The target is the ribosomal silencing factor RsfS from Pseudomonadota, a protein that keeps the two ribosomal subunits from joining.

Target sequence: MSENQPVSREELTRIVIDALEDVKARDIRVLDVQDKSTITDLLIIASGTSTRHVGALAENVIFKAKHEAGIQPFSTEGELSNDWVVVDLLDVVVHIFTPETRDFYNLEKLWDTPPADAGQAE

The starting binder is an antibody Fv with heavy (HC) and light (LC) chains, each numbered sequentially.

Starting design: VH: EVQLVESGGGVVQPGGSLRLSCAASGFTTDNSYIHWVRQAPGKGLEWVSVIRGRRDKTYYADSVKGRFSISRDDSKNSLYLQMNSLRTEDTALYYCAKLPSLLALGSPPSDDDGYVWGQGTTVTVSS VL: QSVLTQPPSASGTPGQRVTISCSGSSSNTGLILVNWYQQLPGTAPKLLIYSINKRPSGVPDRFSGSKSGTSASLAISGLQSEDEADYYCAAPDDIYAYVFGGGTKLTVL

The site spans target loops around Ile39 and Leu90, strands bearing Phe74 and Trp84, and a helical region from Phe104 to Leu110. All structures and binding effects described here are computed, not measured. Each candidate is compared with the parent, the best design so far.

With LC Asn28Phe + LC Lys54Arg, the modelled interface improves. In CDR-L2, the lysine only grazes target Tyr105, whereas arginine packs against it, hydrogen-bonds to it and forms a salt bridge with target Asp83. Phe28 in CDR-L1 makes no stable contact, so the arginine's broad guanidinium group is the likelier contributor. Both edits enter the parent.

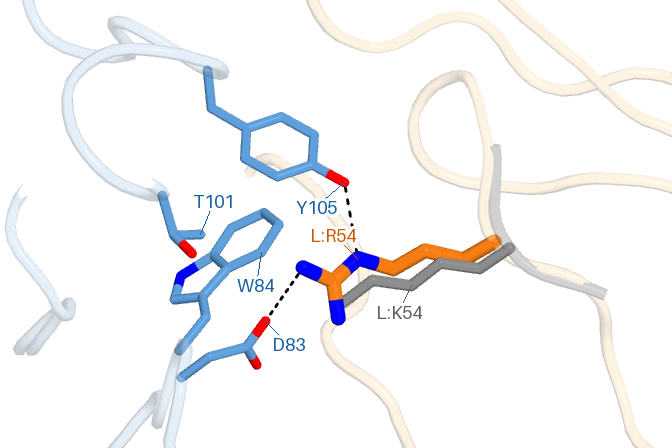
LC Lys54Arg near target Asp83 and Tyr105, with the old binder overlaid on the new pose, the old side chain gray, the new one orange and target residues blue. In every panel, a dashed line is a polar contact in that particular model; the text follows the consensus of the predictions, so the two can differ.

HC Asp111Leu + LC Ile95Leu leaves predicted affinity about the same. Either side chain at HC 111 in CDR-H3 rests on target Leu80. In CDR-L3, Leu95 keeps the contacts with target Ser37 and Trp111 and trades Lys36 for Val33, as suits an exchange of similar hydrophobic groups. The parent stays.

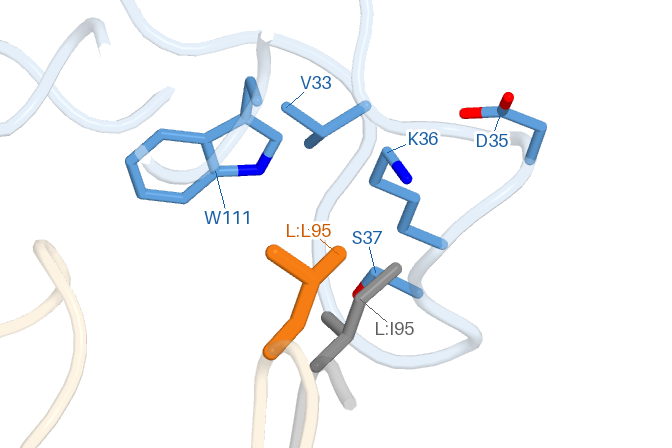
LC Ile95Leu beside target Val33, Lys36, Ser37 and Trp111.

HC Arg54Glu + HC Tyr59Leu, both in CDR-H2, ranks level with the parent and is not adopted. Glu54 loses hydrogen bonds to the target backbone at Gln72 and Pro73 but packs on Phe74 and Leu90. Leu59 gives up the tyrosine's bonds and packing at target Thr38 and Ile39. These losses have surprisingly little net effect.

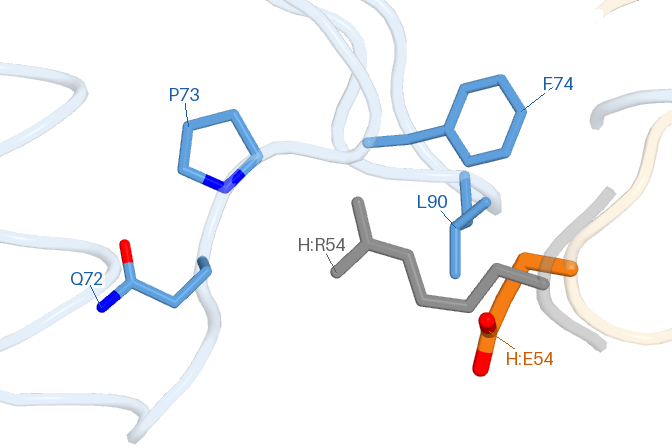
HC Arg54Glu beside target Gln72, Pro73, Phe74 and Leu90.

HC Leu105Pro + LC Leu33Ile is predicted to stabilize the complex. In CDR-H3, the leucine touches target Trp111, while proline lies against Glu77, Gly78, Trp84 and Val86. In CDR-L1, residue 33 moves from target Leu107 to Trp84 and Tyr105. Both new nonpolar side chains thus meet Trp84, a plausible source of the gain, and both are kept.

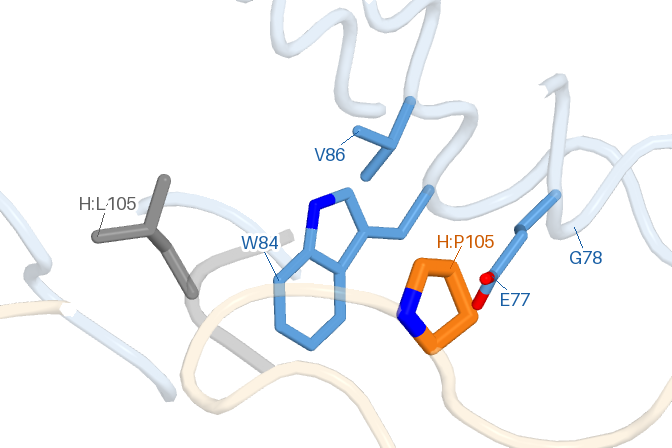
HC Leu105Pro with target Glu77, Gly78, Trp84 and Val86, the old binder overlaid on the new pose.

For HC Tyr59Leu + HC Gly106Phe + LC Asp94Asn, predicted affinity is higher. Gly106 in CDR-H3 offers only a backbone hydrogen bond to target Glu77, whereas phenylalanine covers Glu77, Gly78 and Trp84. Leu59 loosens the contact with target Thr38, and residue 94 in CDR-L3 remains peripheral, near target Lys36. The added aromatic surface may explain the result, although it is not tested alone. All three edits carry forward.

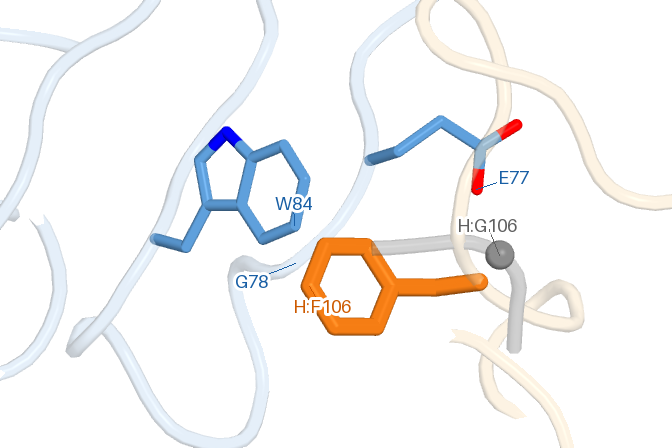
HC Gly106Phe beside target Glu77, Gly78 and Trp84.

With HC Arg54Tyr + HC Pro105Leu, the modelled interface deteriorates sharply, and the parent stays. Tyr54 still packs on target Phe74 and Leu90 but loses the backbone bond to Gln72. Leu105 only brushes target Trp84, and neighbouring HC Phe106 stops packing on Glu77. Since Glu54 also lacks the backbone bond without an evident penalty, removing the proline is the stronger suspect.

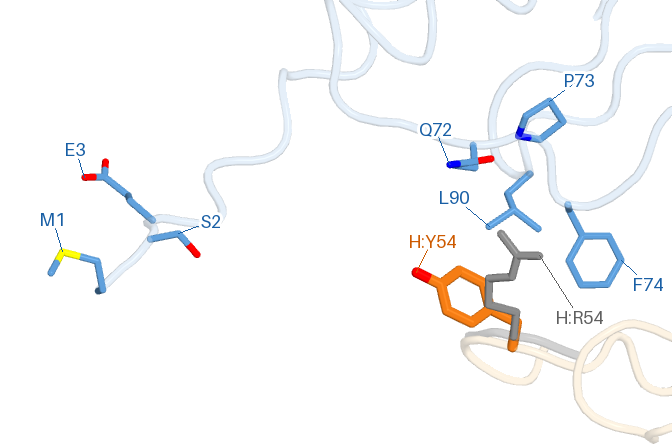
HC Arg54Tyr near target Gln72, Pro73, Phe74 and Leu90.

HC Arg55Tyr + HC Leu59Tyr ranks far worse and is discarded. In CDR-H2, Tyr55 replaces a salt bridge to target Asp91 with a neutral hydrogen bond and packing on Leu90. Tyr59 skims target Asp35 and Asp41 in place of Thr38 and Ile39. The pose shifts and HC Arg54 leaves target Gln72 and Phe74, suggesting a wider disturbance of this loop's fit.

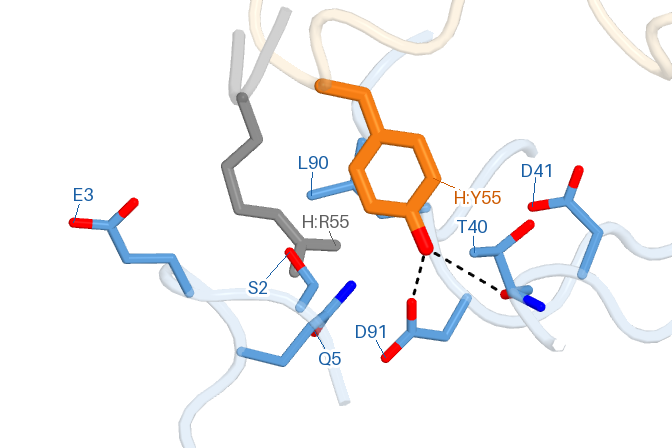
HC Arg55Tyr near target Leu90 and Asp91.

Predicted affinity is lower for HC Arg54Asn + HC Leu102Phe, so neither edit is kept. The short asparagine retains target Phe74 but loses Leu90 and the Gln72 backbone. In CDR-H3, Leu102 has no stable contact here, and phenylalanine gains only a glancing one with target His95. The added bulk appears to offer little in return for the lost reach.

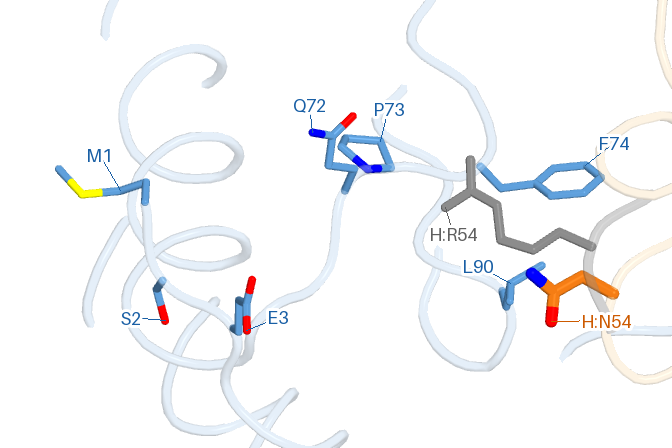
HC Arg54Asn near target Gln72, Phe74 and Leu90.

LC Tyr96Ser is predicted to stabilize the complex and joins the parent. The CDR-L3 tyrosine packs on target Ile39 and Thr40; serine keeps Ile39 and hydrogen-bonds to Ser37. HC Tyr33 now packs on Ile39 too, and HC Leu103 on Ile39 and Thr40. The gain belongs to this single edit, probably because a small polar side chain bonds to the target loop while making room for the HC.

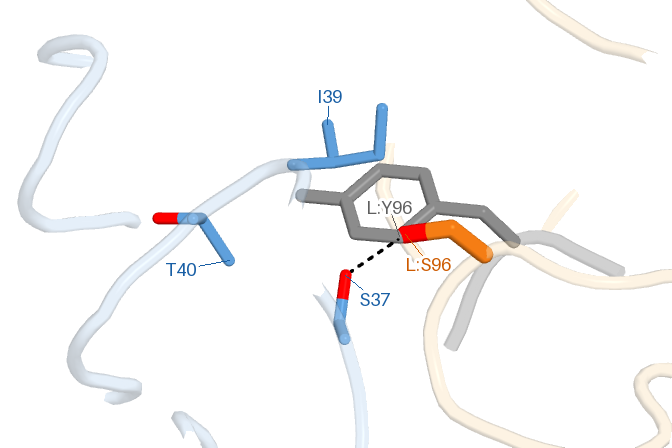
LC Tyr96Ser beside target Ser37, Ile39 and Thr40.

HC Tyr33Trp + HC Ala104Trp is predicted to destabilize the complex greatly and is dropped. In CDR-H1, Trp33 keeps target Ile39 but loses Phe74 and the tyrosine's hydrogen bond to Asp88. In CDR-H3, Ala104 lies lightly against target Glu77, while tryptophan reaches Leu107 and Leu110. The pose shifts and HC Arg52 loses contacts, as though the larger rings cannot fit the original arrangement.

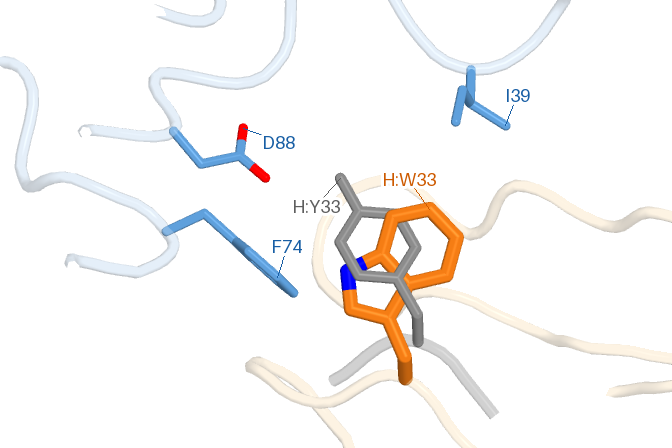
HC Tyr33Trp with target Ile39, Phe74 and Asp88.

For HC Gly53Leu + LC Ser51Phe, predicted affinity is much lower, and the parent is retained. Gly53 in CDR-H2 sits near target Phe74 and Leu90, but leucine finds no lasting partner. Phe51 in CDR-L2 preserves the serine's packing and backbone bond with target Tyr105 and adds Trp84. However, the pose shifts, and HC Leu102 and Leu103 lose target Leu107 and Val93, respectively. Either enlargement could be responsible.

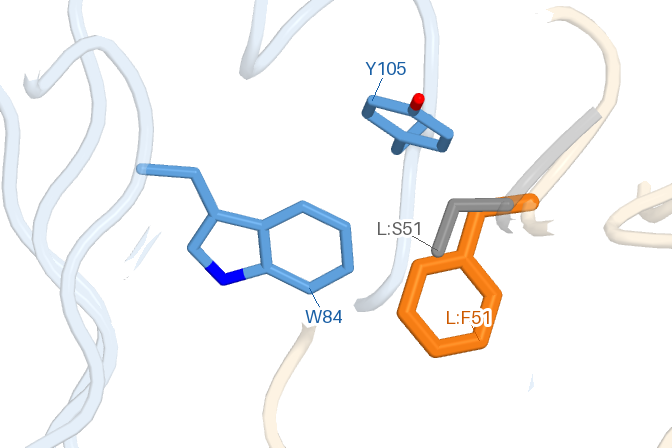
LC Ser51Phe beside target Trp84 and Tyr105.

The modelled interface deteriorates markedly with HC Asn31Ile + HC Pro105Asp + LC Arg54Lys, and none is adopted. Residue 31 in CDR-H1 contacts target Phe74 either way. Asp105 abandons target Trp84 and Val86, a nonpolar patch ill suited to a charge, and Lys54 loses the arginine's bonds to target Asp83 and Tyr105. The pose also shifts, and the individual costs cannot be separated.

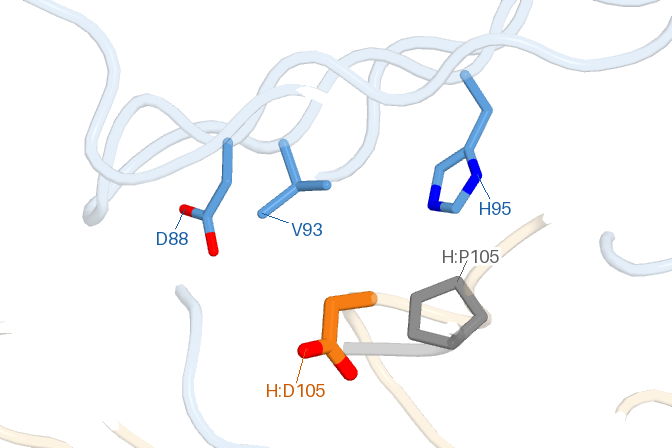
HC Pro105Asp with target Asp88, Val93 and His95, the old binder overlaid on the new pose.

HC Arg55Lys + HC Pro108Ala ranks worse, leaving the parent in place. Lysine preserves both the packing on target Leu90 and the salt bridge to Asp91. Ala108 in CDR-H3 retains little of the proline's contact with target Glu77, and LC Asn94 loses target Lys36. Lost packing or a more flexible loop may contribute, but the contacts do not settle the cause.

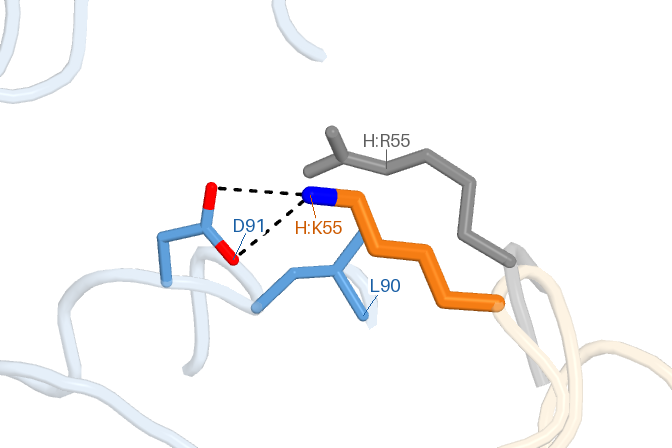
HC Arg55Lys beside target Leu90 and Asp91.

With HC Leu59Phe + HC Pro105Gln, predicted affinity falls steeply, and the candidate is set aside. Residue 59 moves from target Ile39 to Thr38. Glutamine loses target Trp84 and Val86 without finding another stable contact, and HC Phe106 detaches from Glu77. Together with the leucine and aspartate variants, this suggests that the proline's rigid ring helps position CDR-H3, although each replacement comes with other edits.

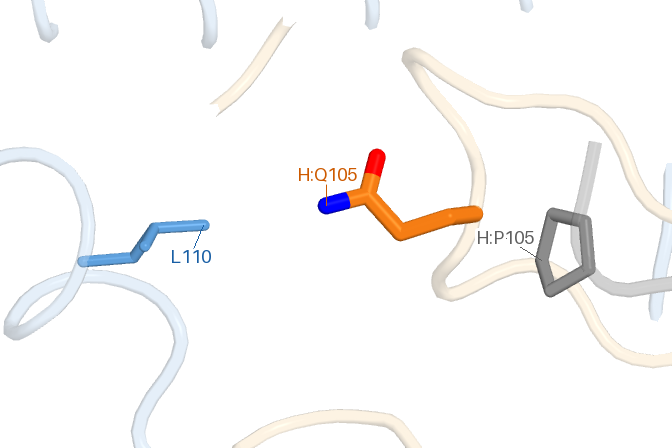
HC Pro105Gln with target Leu110, the old binder overlaid on the new pose.

The best design is therefore the parent established by LC Tyr96Ser. It carries HC Tyr59Leu + Leu105Pro + Gly106Phe and LC Asn28Phe + Leu33Ile + Lys54Arg + Asp94Asn + Tyr96Ser. It ranks far better than the start, and its interface is predicted with confidence.

Final design: VH: EVQLVESGGGVVQPGGSLRLSCAASGFTTDNSYIHWVRQAPGKGLEWVSVIRGRRDKTLYADSVKGRFSISRDDSKNSLYLQMNSLRTEDTALYYCAKLPSLLAPFSPPSDDDGYVWGQGTTVTVSS VL: QSVLTQPPSASGTPGQRVTISCSGSSSFTGLIIVNWYQQLPGTAPKLLIYSINRRPSGVPDRFSGSKSGTSASLAISGLQSEDEADYYCAAPDNISAYVFGGGTKLTVL

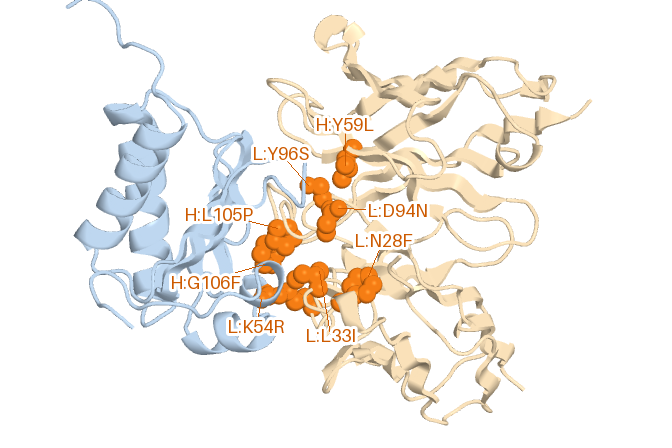
The final complex, with the target pale blue, the binder pale orange and side chains that differ from the start as orange spheres.

Overall, the predictions favor nonpolar cover around target Trp84 from proline at HC 105, phenylalanine at HC 106 and isoleucine at LC 33, with arginine at LC 54 engaging target Asp83 and Tyr105. At the target's Ser37 to Thr40 loop, they favor a small polar residue at LC 96, leaving room for HC Tyr33 and Leu103. The best design also retains the hydrogen bond from HC Tyr33 to target Asp88, and HC Arg52, Arg54 and Arg55 around target Phe74, Leu90 and Asp91, though the charge at HC 54 appears dispensable. The predictions disfavor candidates that replace HC Pro105 or Arg55, or that add bulk at HC 33 and 104 or at HC 53 and LC 51, with the caveat that these edits are seen only in combination.